Engineer: The target is a metal-dependent transcriptional regulator from Methanonatronarchaeia: MVTEGVEDYLEAISKALEENEKARTNEIALELEVSASSVTEMLQKLDEKGYINYQKYQGVTLTEKGREIADDVIETHEAIKRLFIMLGVPPKKAERDACKVEHHLSDETIIRLKKFVKYIDKAFNGDLKQIKDLRE

The starting nanobody is: QVQLVESGGGLVQAGGSLRLSCAASRSIISISTMGWYRQAPGKQRELVADISILGFTNYADSVKGRFTIARDNAKNTAYLQMNSLKPEDTAVYYCNARRYGRSGRELWGQGTQVTVSS

Backbone model:
Amino acid sequence: MVTEGVEDYLEAISKALEENEKARTNEIALELEVSASSVTEMLQKLDEKGYINYQKYQGVTLTEKGREIADDVIETHEAIKRLFIMLGVPPKKAERDACKVEHHLSDETIIRLKKFVKYIDKAFNGDLKQIKDLRE
Amino acid sequence: QVQLVESGGGLVQAGGSLRLSCAASRSIISISTMGWYRQAPGKQRELVADISILGFTNYADSVKGRFTIARDNAKNTAYLQMNSLKPEDTAVYYCNARRYGRSGRELWGQGTQVTVSS
Repeated sequence: MVTEGVEDYLEAISKALEENEKARTNEIALELEVSASSVTEMLQKLDEKGYINYQKYQGVTLTEKGREIADDVIETHEAIKRLFIMLGVPPKKAERDACKVEHHLSDETIIRLKKFVKYIDKAFNGDLKQIKDLRE
Repeated sequence: QVQLVESGGGLVQAGGSLRLSCAASRSIISISTMGWYRQAPGKQRELVADISILGFTNYADSVKGRFTIARDNAKNTAYLQMNSLKPEDTAVYYCNARRYGRSGRELWGQGTQVTVSS
């Protein structure tokens, strides 16, 4: 199970990597509004777990495993959001409600929810207007 | 600096096909949605198609059944197959990538011209 703290760090690292080849600790600290010492401590743990490559003074990159974990966070969010849109929730509200829910579900619930939403989406060929009876 | 690199536009006769590609110049792992918008002269930019990290698609009504969007998450690349092109599809097509997270920052390509002659 990936904790919210780990997810926040992987997101901050990914954002910093959009600007540079390596993420800097000061960028991560600023984004997450935490001390530099807290950032360094977490980066050492994430490096030990194989989620990042961390070298003091040289910045941070993500490993393949770290990328998979970050992608899983996004997938969970998008699955929950898509479910709410299928139910007729307006897109902006679905986005906000997905954010409220996504960190409170068990891993098994998330896995099955992803499967369910993918199944329904495929059954309607991505055309959510066909789910009119539920949306009205 | 991350950039969206677009290719595949051009001139084609009505009824023809084109395939657009859009790749991130650098690996980005926070992309929730990739897609295309288009803008014809004198009109507002409109969504053509987008696709989420899980493969959920949205299409404009005007392109449904003719256009197909696909995404290769490992390569941060999206593809738009445009079949049965009509003169009304003539526009500048802009690749878009929307990030998940606190920033919400969007990335935009430079645009590629698609011209469909009758």

Analyst: All structures and binding outcomes here are computed, not measured in a laboratory.

Engineer: The first step is p.Ser30Gly + p.Tyr100Leu. In the binder's CDR1 loop, Ser30 hydrogen-bonds to target Glu18; in CDR3, Tyr100 touches target Val73, Ile74 and His77 and bonds to Glu102. Does predicted affinity go up or down?

Analyst: Up, by a lot, making this the reference, the design we build on. Gly30 only grazes the target, while Leu100 settles against target Leu10, Glu11, Val73 and Ile74. Binder Arg102 and Arg105 gain salt bridges. Leucine may suit this largely nonpolar patch, though either substitution could be responsible.

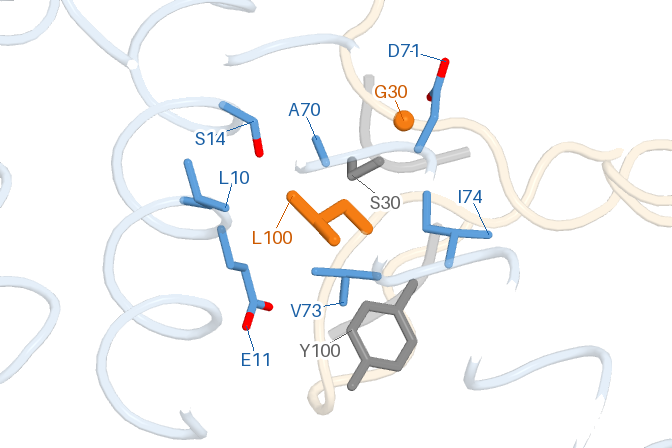
The p.Ser30Gly + p.Tyr100Leu sites, old side chains gray and new orange, with target Leu10, Val73 and Ile74 in blue. In every panel, a dashed line is a polar contact in that particular model; a bond that most other predictions lack is treated as absent in the text.

Engineer: In CDR3, Arg99 forms a salt bridge with target Glu18, and Arg105 with Glu11 and Glu18. True or false: p.Arg99Asn + p.Arg105Ser is predicted to outperform the reference.

Analyst: False, it would underperform badly. Both new residues hydrogen-bond to target Glu18, but neutral groups probably cannot replace two positive charges beside this acidic helix.

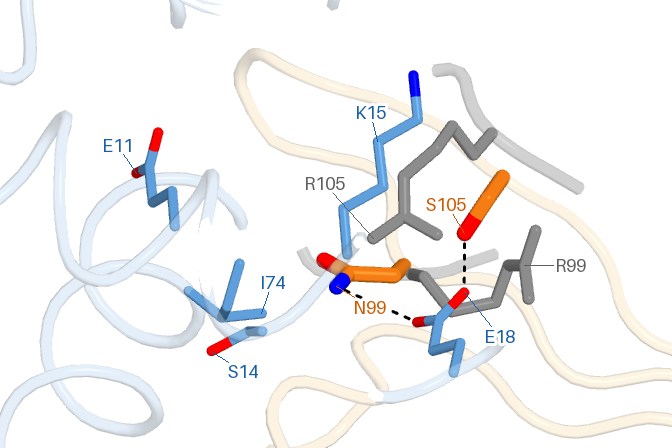
Substitutions p.Arg99Asn + p.Arg105Ser near target Glu11 and Glu18.

Engineer: Binder Arg102 pairs with target Glu4 and Asp8, and Arg105 with Glu11 and Glu18. Would p.Arg102Gln + p.Arg105Lys be worth keeping?

Analyst: No, predicted binding declines sharply. Gln102 merely brushes target Glu11, and Lys105 finds no lasting partner. Charge alone may be insufficient without arginine's reach and multiple hydrogen-bond donors.

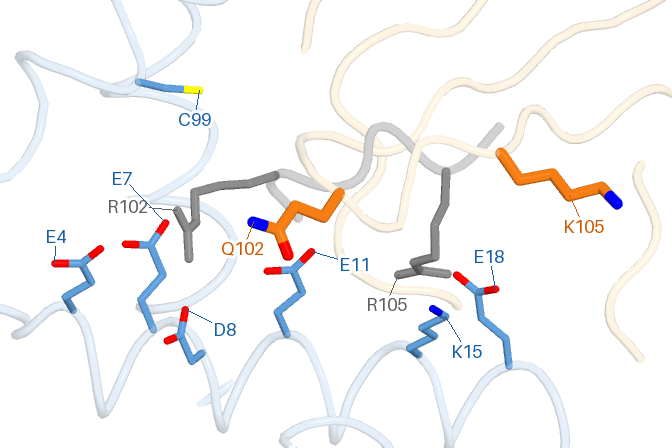
Substitutions p.Arg102Gln + p.Arg105Lys near target Glu4, Asp8, Glu11 and Glu18.

Engineer: Binder Gly30 skims target Asp71 and Ile74, while Leu54 in CDR2 rests against target Glu75, Ala79 and Lys118. Would p.Gly30Asp + p.Leu54Glu beat the reference?

Analyst: Probably not; it is predicted to fall far short. The binder cannot be placed reliably. Both new carboxylates would sit near acidic target residues, so repulsion is plausible.

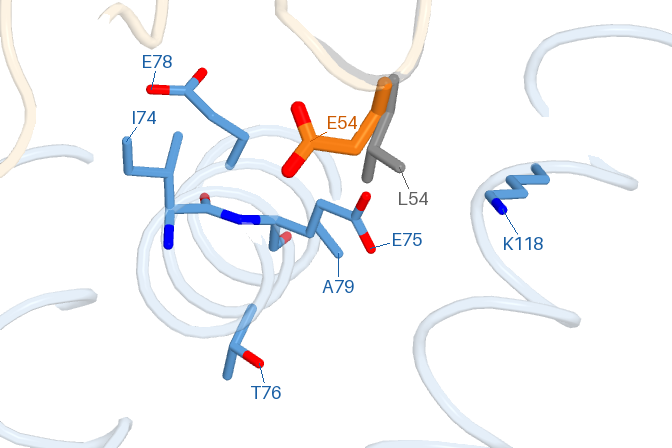
Substitution p.Leu54Glu, overlaid on the earlier pose, near target Glu75, Ala79 and Lys118.

Engineer: Arg26 in CDR1 bonds to target Glu18's backbone, and binder Leu100 covers the nonpolar patch. Which way does p.Arg26Tyr + p.Leu100Ile push computed affinity?

Analyst: Far down. The binder shifts, with Tyr26 bonding to the target backbone at Leu17, Glu18 and Asn20. Ile100 touches target Ile74 and His77 but misses Leu10 and Val73. Branching nearer the backbone may fit poorly, or the tyrosine may drive the shift.

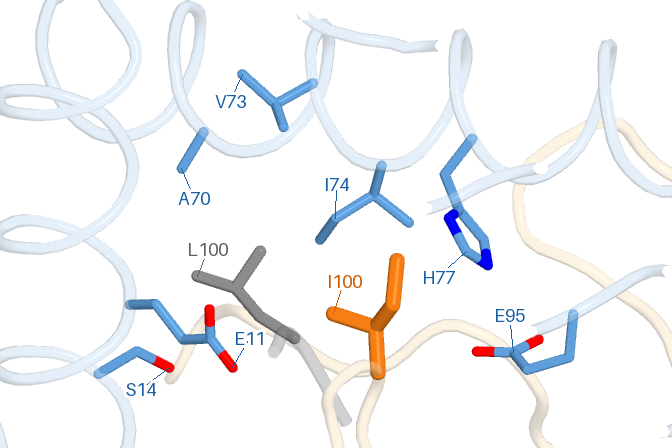
Substitution p.Leu100Ile near target Val73, Ile74 and His77.

Engineer: Ile53 in CDR2 lies against target Asp71, Ile74 and Glu75. Arg98 in CDR3 pairs with target Glu95 but sits near the positive Lys81. True or false: p.Ile53Gly + p.Arg98Ala should outperform the reference.

Analyst: False, it is predicted to do much worse, with no dependable placement. Removing both packing surface and a salt bridge probably outweighs any relief from repulsion.

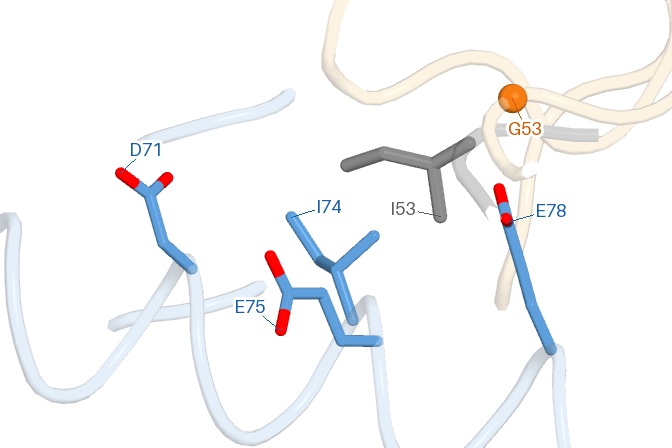
Substitution p.Ile53Gly near target Asp71, Ile74 and Glu75.

Engineer: Binder Arg99 pairs with target Glu18, and Ser103 in CDR3 hydrogen-bonds to target Glu11. Is p.Arg99Lys + p.Ser103Lys worth adopting?

Analyst: No, modelled binding declines. Lys99 bridges target Glu11 and Glu18, but Lys103 has no stable contact, and binder Thr57 loses its backbone bond to target Arg82. Those losses may outweigh the added bridge.

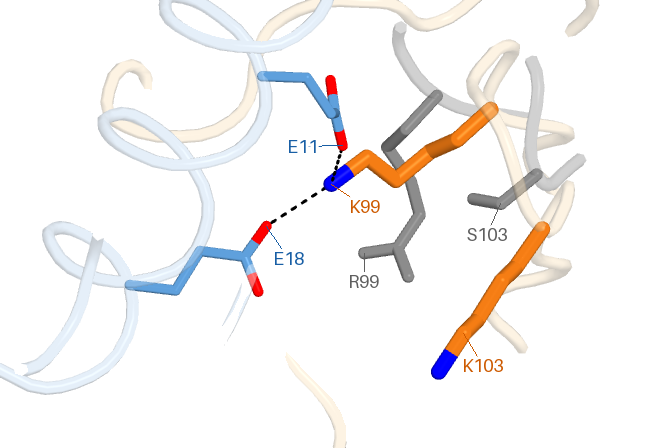
Substitutions p.Arg99Lys + p.Ser103Lys near target Glu11 and Glu18.

Engineer: Binder Leu54 touches target Glu75, Ala79 and Lys118, while Arg105 bridges target Glu11 and Glu18. If built, would p.Leu54His + p.Arg105Gln beat the reference?

Analyst: Probably not; the prediction puts it far behind and leaves its position uncertain. It plausibly weakens nonpolar packing and charge pairing at once.

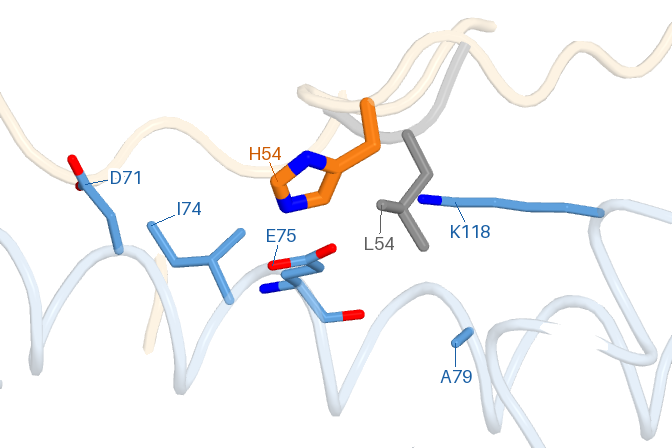
Substitution p.Leu54His near target Glu75, Ala79 and Lys118.

Engineer: Binder Ile53 contacts target Asp71, Ile74 and Glu75; Leu100 contacts target Leu10, Glu11, Val73 and Ile74. Does p.Ile53Leu + p.Leu100Arg raise or lower predicted affinity?

Analyst: It lowers it greatly. Leu53 keeps those neighbors, and Arg100 bridges target Glu11 and Glu102 but leaves Leu10 and Val73. Binder Arg102 also loses its bridge to target Glu4. New charge pairs apparently do not repay the lost fit.

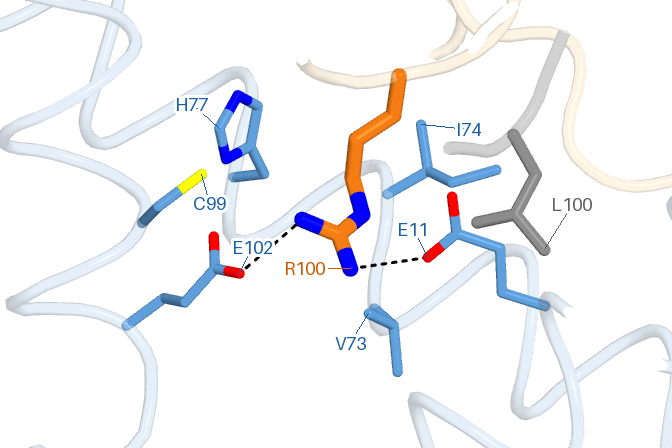
Substitution p.Leu100Arg, with the old binder overlaid on the new pose, near target Glu11 and Glu102.

Engineer: Ile29 in CDR1 touches target Ser14, Leu17, Leu62 and Arg67, and binder Leu100 occupies its nonpolar patch. True or false: p.Ile29Ser + p.Leu100Tyr would outperform the reference.

Analyst: False, it is expected to underperform. Ser29 hydrogen-bonds to target Ser14, and Tyr100 to target His77 and Glu102. Both positions give up contact with target leucines, suggesting that nonpolar packing matters more here.

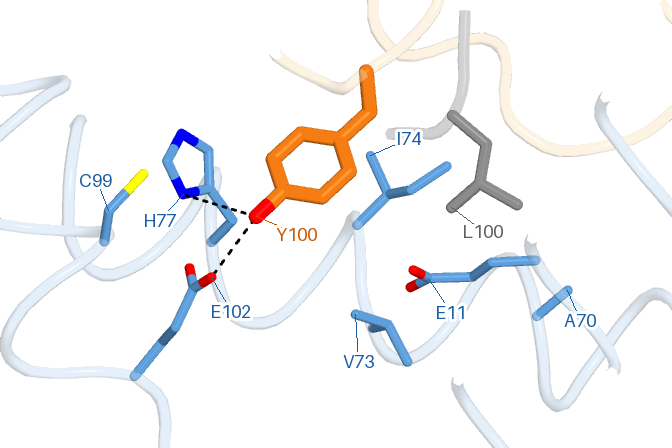
Substitution p.Leu100Tyr near target Ile74, His77 and Glu102.

Engineer: In CDR2, Phe56 lies against target Arg82, Val117, Lys118 and Asp121, and Asn58 bonds to that same arginine. Would p.Phe56Leu + p.Asn58Tyr be worth keeping?

Analyst: No, computed binding drops steeply, and no trustworthy arrangement emerges. Leucine lacks the ring's broad face, and tyrosine may be too bulky to preserve asparagine's bond.

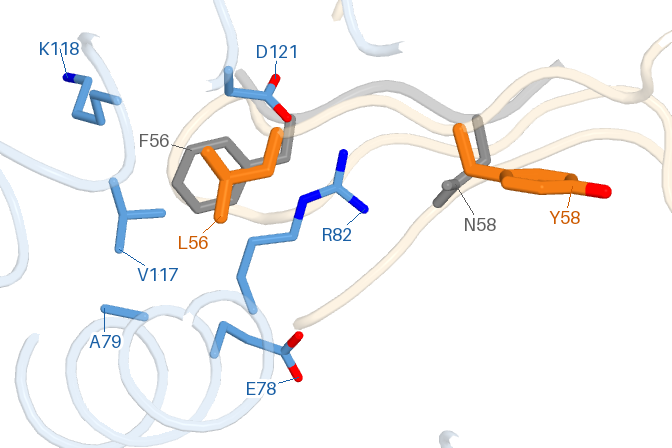
Substitutions p.Phe56Leu + p.Asn58Tyr near target Arg82, Val117 and Lys118.

Engineer: Binder Leu54 sits by target Ala79 and Lys118, and Leu100 by target Leu10 and Val73. Would p.Leu54Arg + p.Leu100Asn beat the reference?

Analyst: Probably not; it trails badly in the prediction, with its docking unresolved. Polar replacements likely undermine both leucines' packing sites.

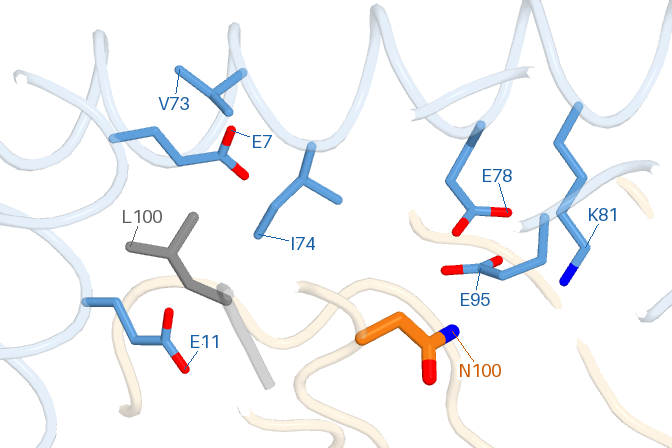
Substitution p.Leu100Asn, overlaid on the earlier pose, near target Val73 and Ile74.

Engineer: Binder Arg99 bridges target Glu18, and Ser103 bonds to target Glu11. Does p.Arg99Leu + p.Ser103Arg move predicted affinity up or down?

Analyst: Up, and this becomes the reference. Leu99 hardly reaches target Glu18, while Arg103 lies along target Glu11 and forms a salt bridge with Glu31. Reaching another acidic residue may explain the gain, though neither substitution is assessed alone.

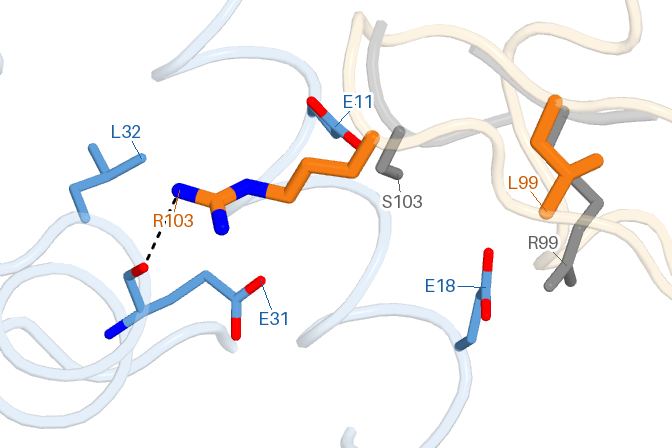
Substitutions p.Arg99Leu + p.Ser103Arg near target Glu11, Glu18 and Glu31.

Engineer: In CDR3, Gly101 grazes target Glu7 and Glu11, while Arg102 bridges target Glu4 and Asp8. True or false: p.Gly101Ser + p.Arg102Ser would outperform the new reference.

Analyst: False, predicted binding is weaker. Ser101 brushes target Glu11 and Ser102 has no consistent partner, so the missing salt bridges are a likely cause.

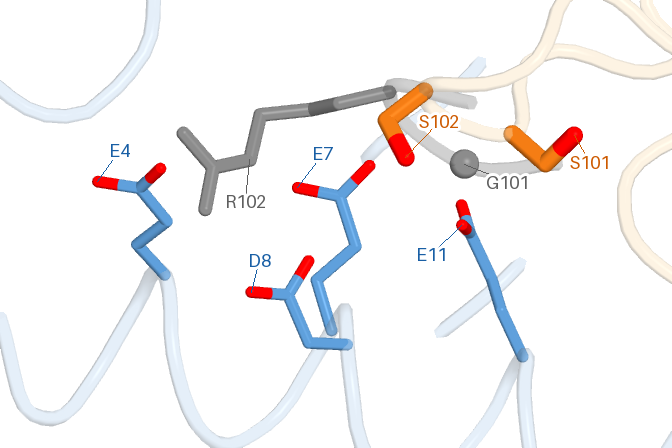
Substitutions p.Gly101Ser + p.Arg102Ser near target Glu4, Asp8 and Glu11.

Engineer: Ser32 in CDR1 touches target Ile74 and Glu78, and binder Gly101 lies just within reach of target Glu7 and Glu11. Is p.Ser32Thr + p.Gly101Gln worth adopting?

Analyst: No, modelled binding falls a long way. Local contacts change little and do not explain it. Binder Thr57 and Asn58 lose their bonds to target Arg82, perhaps because extra bulk alters how the loops sit.

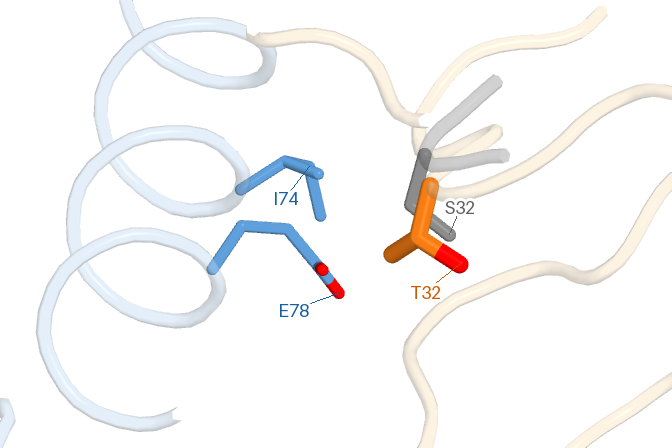
Substitution p.Ser32Thr near target Ile74 and Glu78.

Engineer: Binder Phe56 contacts target Arg82, Val117, Lys118 and Asp121; Leu100 contacts target Leu10, Val73 and Ile74. Would p.Phe56Tyr + p.Leu100Val beat the reference?

Analyst: Probably not; expected binding is far weaker. Tyr56 loses target Lys118, and Val100 touches only target His77. Valine may be too short for the patch, and the added hydroxyl may displace the ring.

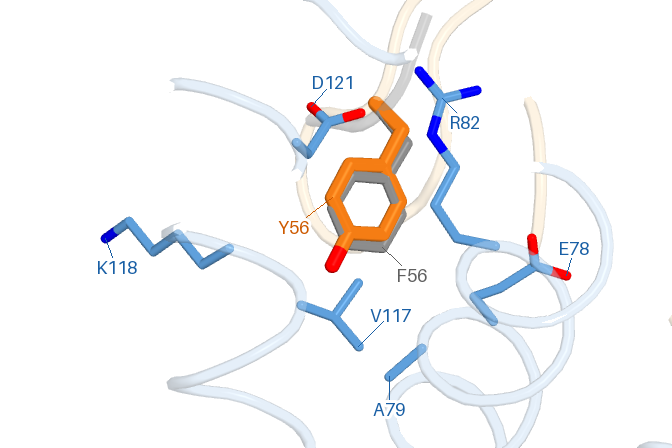
Substitution p.Phe56Tyr near target Arg82, Val117, Lys118 and Asp121.

Engineer: Ser52 in CDR2 touches target Glu78, and binder Arg103 bridges target Glu31. Which way does p.Ser52Glu + p.Arg103Met push predicted affinity?

Analyst: Sharply down. Glu52 puts negative charge beside target Glu78, while Met103 touches target Glu11 and Glu31 without a salt bridge. Added repulsion and lost attraction probably combine.

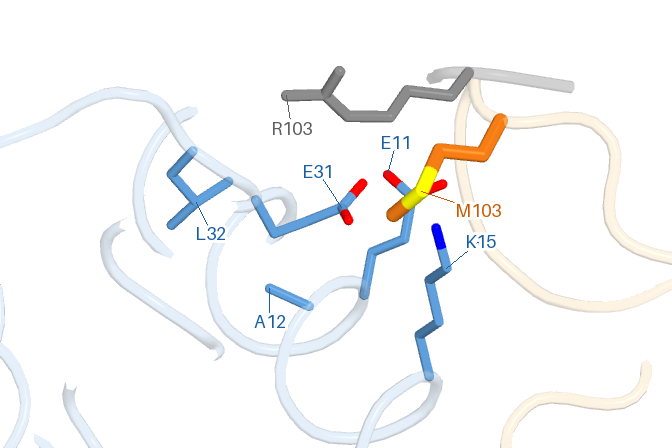
Substitution p.Arg103Met near target Glu11 and Glu31.

Engineer: Which design comes out best overall?

Analyst: The one carrying p.Ser30Gly + p.Arg99Leu + p.Tyr100Leu + p.Ser103Arg, predicted to bind far better than the start: QVQLVESGGGLVQAGGSLRLSCAASRSIIGISTMGWYRQAPGKQRELVADISILGFTNYADSVKGRFTIARDNAKNTAYLQMNSLKPEDTAVYYCNARLLGRRGRELWGQGTQVTVSS

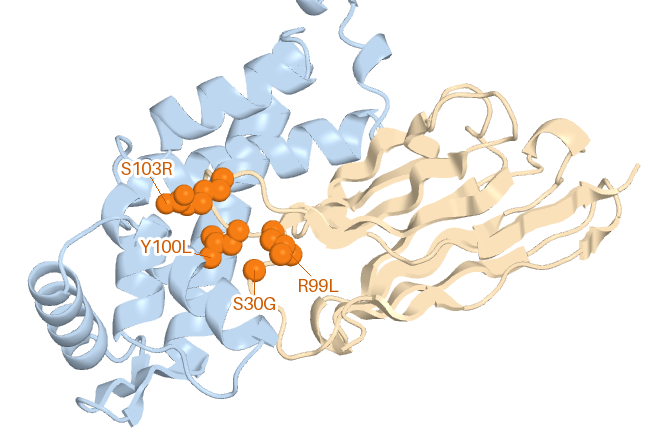
The final complex, target pale blue and binder pale orange, with side chains that differ from the start as orange spheres.

Engineer: What does this target want from a binder?

Analyst: The predictions favor close nonpolar packing alongside a positively charged CDR3. Binder Leu100 covers target Leu10, Val73 and Ile74, and binder Ile29 meets target Leu62 and Arg67. CDR2 supplies aliphatic Ile53 and Leu54 around target Glu75, aromatic Phe56 by target Val117, and hydrogen bonds from Thr57 and Asn58 to target Arg82. Arginines at binder positions 102, 103 and 105 reach target Glu4, Asp8, Glu31 and Glu18, whereas position 99 can do without its charge.

They also favor keeping binder positions 30, 32, 52 and 101 small. They disfavor acidic side chains facing target Asp71, Glu75 or Glu78, polar replacements at the packing sites, and even similar-looking swaps for binder Phe56, Leu100 or Arg105. Since every step pairs substitutions, each preference for a single position remains an inference.